Biochemist: The target is nucleoid-associated protein ANASTE_01665 from Anaerofustis stercorihominis: MAKGRMNGMGGGNMQGMMKQMQKMQADMERMQKELEETNYEATSGGGAVKAVVSGEKLVQSIEVDPDMLKEEDAEIICDMIAAAVNEALNKASSDANSKMGSLTGGLGGLNIPGL

The starting antibody Fv, numbered sequentially along each chain, is: VH: QVQLQQSDAELVKPGASVKISCKASGYTFTNFNMHWAKQKPEQGLEWIGYIVPSSGSTKYNEKFKGKATLTADKSSSTAYMQLNSLTSEDSAVYFCKRRFIQHWGQGTTLTVSS VL: DIQMTQSPASLSVSVGETVTITCRASENIDDELAWYQQKQGKSPQLLVYAADILDDGVPSRFSGSGSGTQYSLKINSLQSEDFGSYYCQHDYSPPLTFGGGTRLEIK

Co-folded model of the target and the binder:
């Protein structure tokens, strides 16, 4: 038996499986880019603070009600900022996890033999 | 089966607003973004934007900011596009689309007639 | 914004002929290009994505090629069911713009 059997064997089934994995990889790369481009926002203090972060986990903006700056001490303002930023980051992480899970579940839905 | 079922054709007057729906079935609605596109007769397709159903976050083509507003209702697995201040230039077929593991809605024809 | 220039705008050809449709992107889109077929009154249908990956169920007479800013869709031995409109779209970064389309008609 020639040692080239792995190169020629099962071509049709292996070709179909490799094609599906190519599509999955292409979708994962584009979905990752889409996630990174997406902005997520959250508020704290009843809307007094608004934070916007990206899917890359970069803070894009923080907005604080000027009246709140006059009325509250710095510790309270900083706590509200941290709360808004952390909530926006949680939204970004949750979205990324669910979307990547859906694509890998899609690969599992391919019914690959032996898996 | 994945399906994206869009609302029926609309005939509306200039200056009005319309809300087009896209009901998703056969998959977990919050796990994929919903994209929207416009196609005018005799013209090509234009990408409008997308919504993240789980958070309500949106991304718009700058051309459509102020014209289109994208929303989603997680409880009914339905995405919406509202078009405001309608003119004859808004007469088109509008599609919803799941971009990844791709599926298209059947399209909704909007006619703006004076 | 990345502009997509698609040509030709229309073609009149016979069954059995080979057709090539081209798209040029105004900047590098790193092979992130899709091709669609659209029949009258129907939604677009994906033919090719990532420049050269055929979607499931697409006949092998269709093929995509290109890189960088230049991309092509080729249809060998054209069949009667292949007449309709064809669009490219870059899938690189928002806005995800389309080419102007190519109407393929029977001669």
């Amino acid at each position: 038996m020639a040692k080239g059997r792995m190169n020629g064997m099962g071509g049709g089934n292996m070709q179909g499986m490799m094609k599906q994995m190519q599509k999955m990889q292409a979708d994962m790369e584009r979905m990752q880019k889409e996630l990174e481009e997406t902005n997520y926002e959250a508020t704290s203090g009843g809307g007094a603070v608004k934070a916007v972060v990206s899917g890359e986990k970069l803070v894009q903006s923080i907005e604080v009600d000027p009246d709140m700056l006059k009325e509250e001490d710095a510790e309270i303002i900083c706590d509200m900022i941290a709360a808004a930023v952390n909530e926006a980051l949680n939204k970004a992480s949750s979205d990324a996890n669910s979307k990547m899970g859906s694509l890998t579940g899609g690969l599992g839905g391919l019914n690959i033999p032996g898996l | 089966q994945v399906q994206l079922q869009q609302s029926d054709a609309e005939l509306v007057k200039p200056g009005a607003s319309v809300k087009i729906s896209c009901k998703a079935s056969g998959y977990t609605f919050t796990n994929f973004n919903m994209h929207w596109a416009k196609q005018k007769p005799e013209q090509g397709l234009e990408w409008i934007g997308y919504i993240v159903p789980s958070s309500g976050s949106t991304k718009y083509n700058e051309k459509f900011k102020g014209k289109a507003t994208l929303t989603a209702d997680k409880s009914s697995s339905t995405a919406y596009m509202q078009l405001n201040s309608l003119t004859s230039e808004d007469s088109a077929v509008y599609f919803c689309k799941r971009r990844f593991i791709q599926h298209w809605g059947q399209g909704t024809t909007l006619t703006v007639s004076s | 914004d990345i502009q997509m220039t698609q040509s030709p705008a229309s073609l009149s050809v016979s069954v059995g002929e080979t057709v090539t449709i081209t798209c040029r992107a105004s900047e590098n889109i790193d092979d992130e290009l899709a091709w669609y077929q659209q029949k009258q009154g129907k939604s677009p249908q994906l033919l090719v994505y990532a420049a050269d990956i055929l979607d499931d169920g697409v006949p092998s007479r269709f093929s995509g090629s290109g890189s960088g800013t230049q991309y092509s869709l080729k249809i060998n031995s054209l069949q009667s069911e292949d007449f309709g409109s064809y669009y490219c779209q870059h899938d690189y970064s928002p806005p995800l713009t389309f080419g102007g389309g190519t109407r393929l008609e029977i001669k």

Structural biologist: All structures and binding outcomes here are computed predictions, not assay measurements.

Biochemist: What happens with H:Ser54→Ala/H:Phe100→Arg/L:Tyr92→Leu?

Structural biologist: H:Ser54 grazes the target's Asp95 (target residues carry no prefix), H:Phe100 rests against Asp27, Arg30, Met31 and Glu34, and the L:Tyr92 backbone hydrogen-bonds to Lys33. Computed binding drops sharply, leaving no reliable pose. An arginine beside Arg30 may be repelled, but any of the substitutions could contribute.

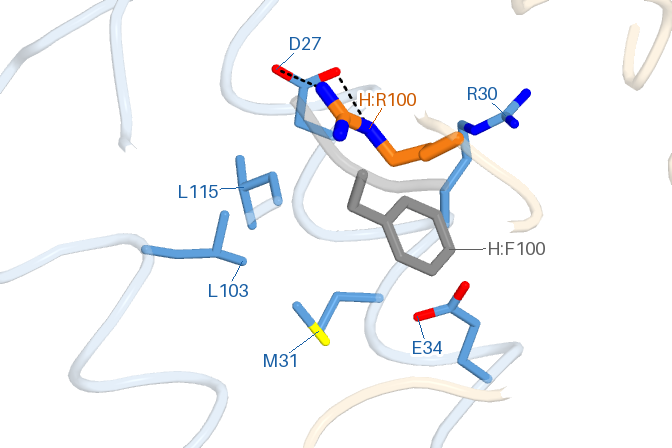
H:Phe100→Arg, with the old side chain gray, the new one orange, and target residues including Arg30 and Met31 blue. Each close-up shows one of several predicted models, with close polar atoms joined by dashes; the discussion ignores those that don't recur across predictions.

Biochemist: What about H:Tyr50→His?

Structural biologist: The tyrosine leans on Glu34 and hydrogen-bonds to Thr38. Computed binding goes down. Histidine only brushes those residues, probably being too short to replace the ring and hydroxyl.

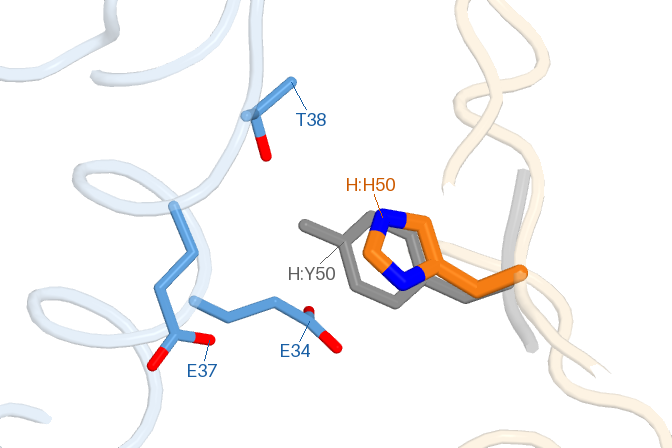
H:Tyr50→His beside Glu34, Glu37 and Thr38.

Biochemist: And H:Asn33→His/L:Tyr92→Phe/L:Pro94→Leu?

Structural biologist: H:Asn33 hydrogen-bonds to Glu34 and Lys99, L:Tyr92 has its backbone bond to Lys33, and L:Pro94 touches Glu37. This mutant shows a large fall in computed binding and has no dependable placement. Disrupting the asparagine's bridge between two helices is one plausible cause.

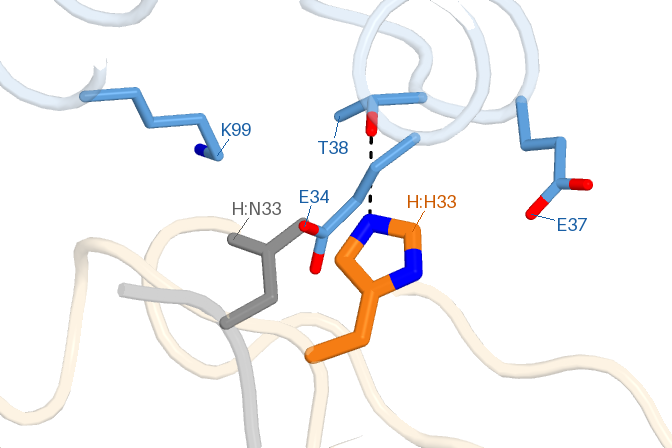
H:Asn33→His near Glu34 and Lys99.

Biochemist: How does H:Ser57→Leu fare?

Structural biologist: This CDR-H2 serine hydrogen-bonds to the backbone of Asn39, in a target strand. Computed binding declines. Leucine lies against Asn39 and Tyr40, but that apparently cannot repay the lost hydrogen bond.

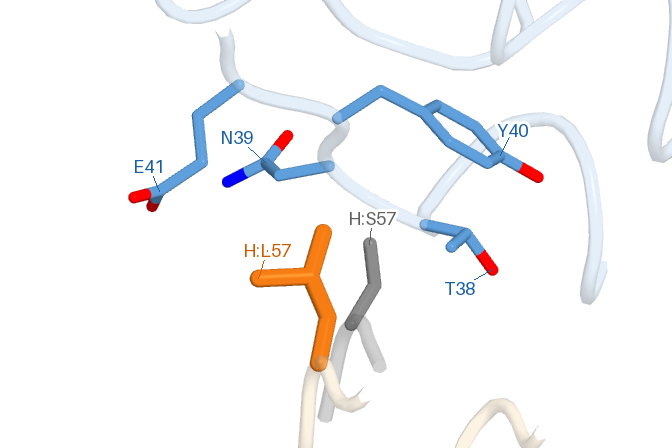
H:Ser57→Leu beside Asn39 and Tyr40.

Biochemist: What does H:Phe100→Lys/L:Glu32→Gln do?

Structural biologist: H:Phe100 covers the helix from Asp27 to Glu34, while L:Glu32 touches Arg30 and forms a salt bridge with Lys33. Computed binding plunges, and the complex becomes uncertain. Both substitutions make the binder more positive opposite Arg30 and Lys33, a likely liability.

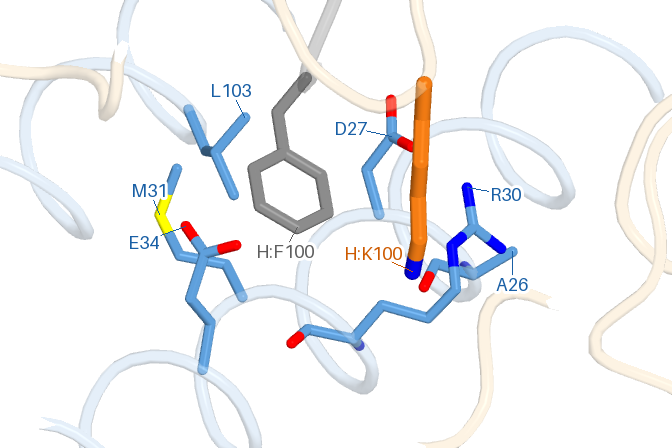
H:Phe100→Lys laid onto the parent's pose, near Arg30, Met31 and Glu34.

Biochemist: And H:Val52→Ile/L:Tyr92→Phe?

Structural biologist: H:Val52 skims Thr38, Asp95 and Lys99, and L:Tyr92 holds Lys33 through its backbone. The result is lower computed binding. L:Phe92 keeps that bond and H:Ile52 presses on Thr38, but H:His35, H:Tyr50 and H:Ser57 lose their hydrogen bonds to Glu34, Thr38 and Asn39. The extra bulk may displace these neighbours, though the pair doesn't isolate it.

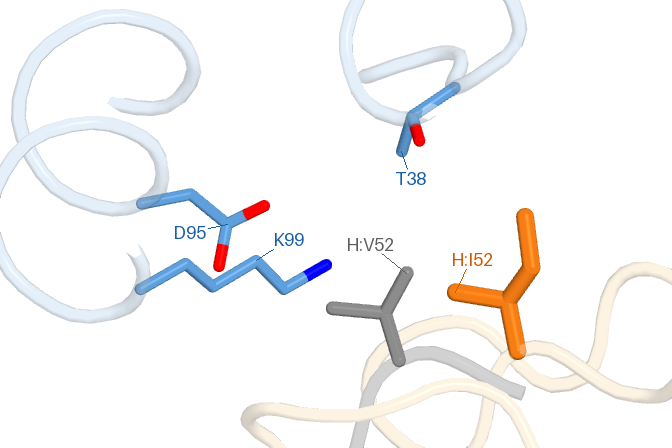
H:Val52→Ile among Thr38, Asp95 and Lys99.

Biochemist: What comes of H:Ser57→Thr/H:Phe100→Tyr?

Structural biologist: The serine binds the Asn39 backbone, and the phenylalanine spans Asp27, Arg30, Met31 and Glu34. Computed binding falls. Threonine preserves the bond, and tyrosine adds others to Glu34 and the Arg30 backbone, while leaving Asp27. H:Tyr50 also stops leaning on Glu34. These mixed changes don't clearly explain the decline.

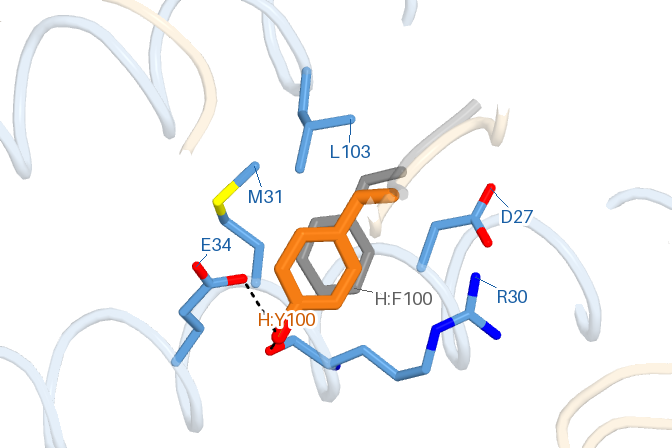
H:Phe100→Tyr against Arg30, Met31 and Glu34.

Biochemist: What about H:Val52→Tyr alone?

Structural biologist: The valine makes only light contact with Thr38, Asp95 and Lys99. Computed binding goes down steeply, without a trustworthy pose. Together with the isoleucine mutant, this suggests there is little spare room here.

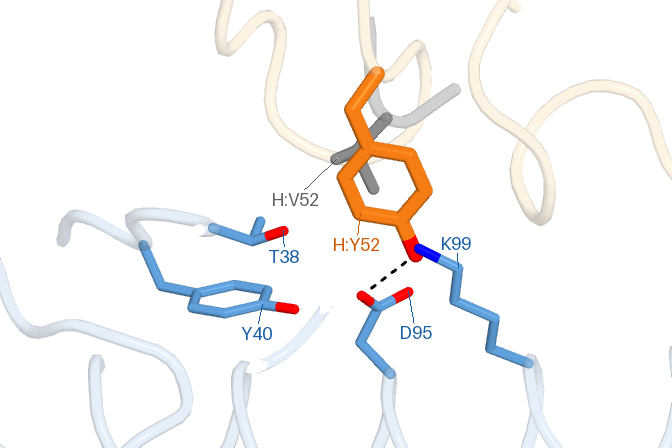
H:Val52→Tyr near Thr38, Tyr40, Asp95 and Lys99.

Biochemist: And H:Asn31→Asp/H:Arg99→Gly?

Structural biologist: H:Asn31 hydrogen-bonds to Ser102, and H:Arg99 pairs with Glu34 despite lying near the like-charged Arg30. Computed binding weakens. The aspartate bonds to both Ser98 and Ser102, but glycine makes no lasting contact, and H:His35 and H:Tyr50 also release Glu34. Losing that cluster probably outweighs any relief from repulsion.

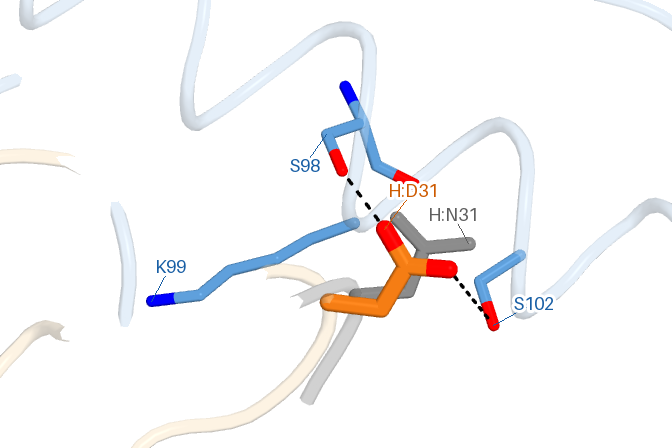
H:Asn31→Asp beside Ser98, Lys99 and Ser102.

Biochemist: How about L:Leu54→Met/L:Tyr92→Phe?

Structural biologist: Both original residues hydrogen-bond through their backbones, to Lys23 and Lys33 respectively. Down goes computed binding. L:Phe92 retains its bond, but L:Met54 has no steady contact, and the links from H:Tyr50 to Thr38 and L:Pro94 to Glu37 disappear. A shift in the binder's seating could be responsible.

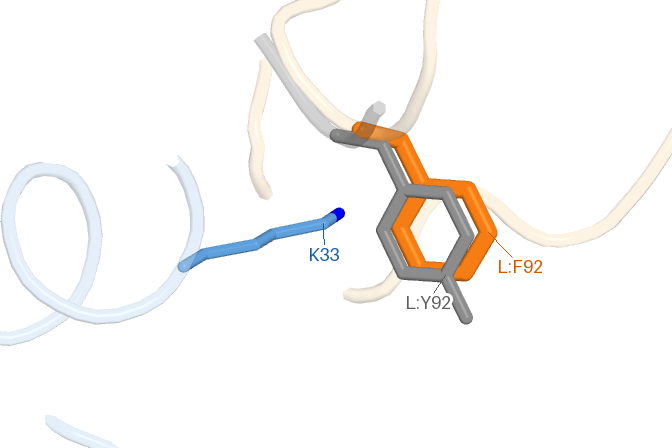
L:Tyr92→Phe beside Lys33.

Biochemist: What happens with L:Tyr49→Leu?

Structural biologist: This framework tyrosine lies against Lys23 and Arg30. Computed binding goes up, and the mutant becomes the parent. Leucine keeps only the Lys23 contact, so the contacts offer no obvious explanation. Perhaps a smaller side chain fits the helix more comfortably.

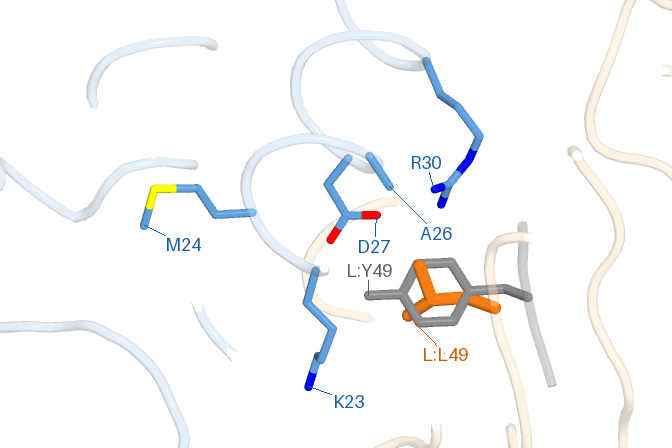
L:Tyr49→Leu near Lys23, Asp27 and Arg30.

Biochemist: And L:Asp55→Glu/L:Tyr92→Arg?

Structural biologist: In this parent, L:Asp55 forms a salt bridge with Lys23, and L:Tyr92 still bonds to Lys33. Computed binding is essentially unchanged, so the parent stays. Glutamate keeps the bridge, while arginine loses the backbone bond and brings positive charge near Lys33. A new bond from H:Tyr50 to the Glu34 backbone may compensate.

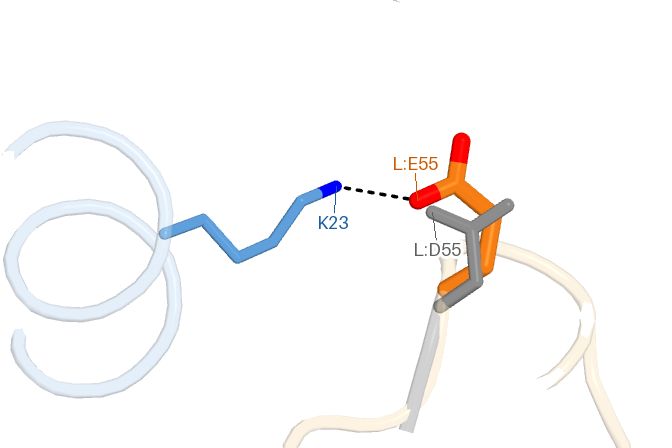
L:Asp55→Glu beside Lys23.

Biochemist: What does H:Phe100→Pro/L:Asp91→Glu do?

Structural biologist: H:Phe100 sits on Asp27, Arg30, Met31 and Glu34, and L:Asp91 forms a salt bridge with Arg30. Computed binding rises, and both substitutions enter the parent. Proline keeps all but the Glu34 contact and adds a backbone bond to Arg30, while glutamate maintains the bridge. Elsewhere, H:Ser54 bonds to Asp95 and H:Lys59 to the Glu37 backbone, although H:Asn31 loses its bond to Ser102 and L:Asp56 its bridge to Lys23. A stiffer CDR-H3 or a longer acid might help; their effects can't be separated.

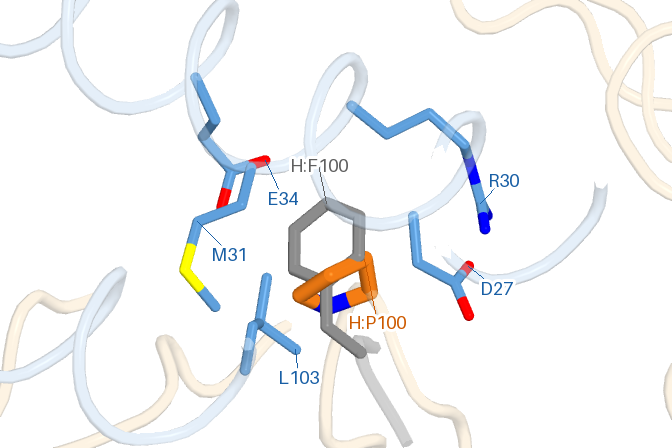
H:Phe100→Pro against Asp27, Arg30 and Met31.

Biochemist: What about L:Glu32→Pro/L:Glu91→Asp/L:Ser93→Asp?

Structural biologist: L:Glu32 pairs with Lys33 and L:Glu91 with Arg30, whereas L:Ser93 has no persistent target contact. There is a large drop in computed binding, with no credible docking arrangement. Proline removes a charge partner and may distort CDR-L1, and the shorter acid at L:91 may suit this parent less well.

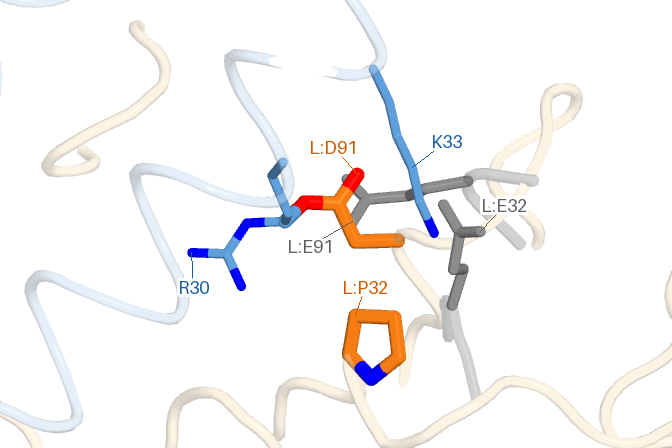
L:Glu91→Asp and L:Glu32→Pro near Arg30 and Lys33.

Biochemist: And H:Ile101→Leu/H:Gln102→Glu/L:Ser93→Asp?

Structural biologist: H:Ile101 touches Asp27, Leu103 and Leu115, H:Gln102 just reaches Arg30, and L:Ser93 stays clear of the target. Computed binding goes up, and all three are kept. H:Leu101 retains only Leu103, L:Asp93 remains out of contact, and H:Glu102 forms a salt bridge with Arg30 despite the nearby Asp27. H:Asn31 regains its Ser102 bond, while H:Tyr50, H:Lys59 and H:Pro100 each lose a hydrogen bond. The added bridge is a plausible contributor, but isn't isolated.

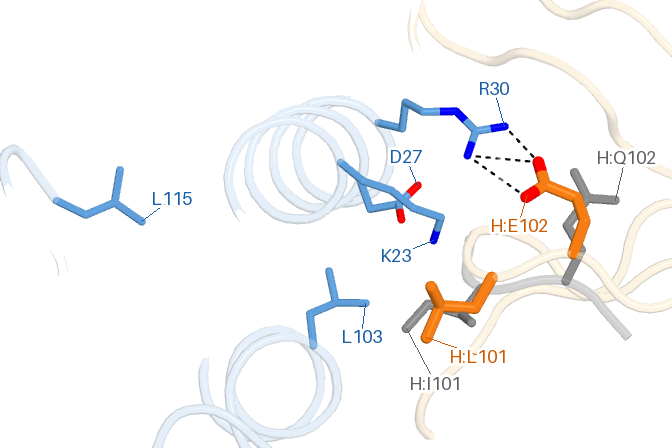
H:Ile101→Leu and H:Gln102→Glu near Asp27, Arg30 and Leu103.

Biochemist: Which design comes out best overall?

Structural biologist: That mutant, with computed binding far above the start and a confidently predicted interface. It carries H:Phe100→Pro/H:Ile101→Leu/H:Gln102→Glu/L:Tyr49→Leu/L:Asp91→Glu/L:Ser93→Asp: VH: QVQLQQSDAELVKPGASVKISCKASGYTFTNFNMHWAKQKPEQGLEWIGYIVPSSGSTKYNEKFKGKATLTADKSSSTAYMQLNSLTSEDSAVYFCKRRPLEHWGQGTTLTVSS VL: DIQMTQSPASLSVSVGETVTITCRASENIDDELAWYQQKQGKSPQLLVLAADILDDGVPSRFSGSGSGTQYSLKINSLQSEDFGSYYCQHEYDPPLTFGGGTRLEIK

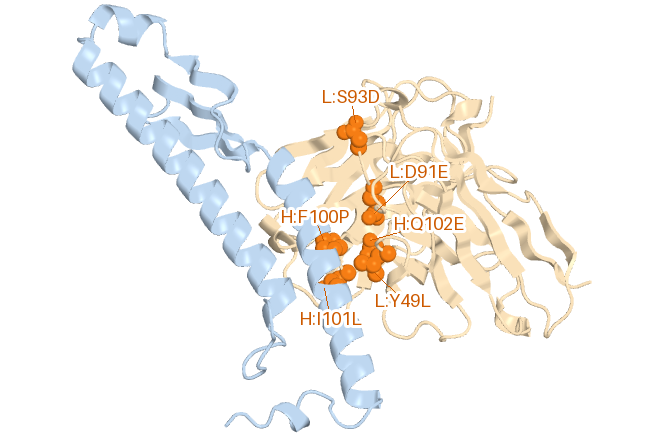
The final complex, with the target pale blue, the binder pale orange and side chains that differ from the start as orange spheres.

Biochemist: So what does this target want from a binder?

Structural biologist: The predictions favor acids facing its basic residues: L:Glu91 and H:Glu102 at Arg30, L:Glu32 at Lys33, and either acid at L:55 for Lys23. Glu34 is best met by a polar cluster of H:Asn33, H:His35 and H:Arg99, with the H:Tyr50 ring alongside. Compact nonpolar side chains suit H:100 and H:101, near Met31 and Leu103, and L:49 against Lys23, where leucine is the only individually demonstrated gain in computed binding. Small polar residues serve at H:31 for Ser102 and H:57 for the Asn39 backbone.

They argue against enlarging H:Val52, replacing H:Tyr50 with histidine or putting leucine at H:57. Positive charge at H:100 and loss of the L:32 acid also look unfavorable, though both appear only alongside other substitutions.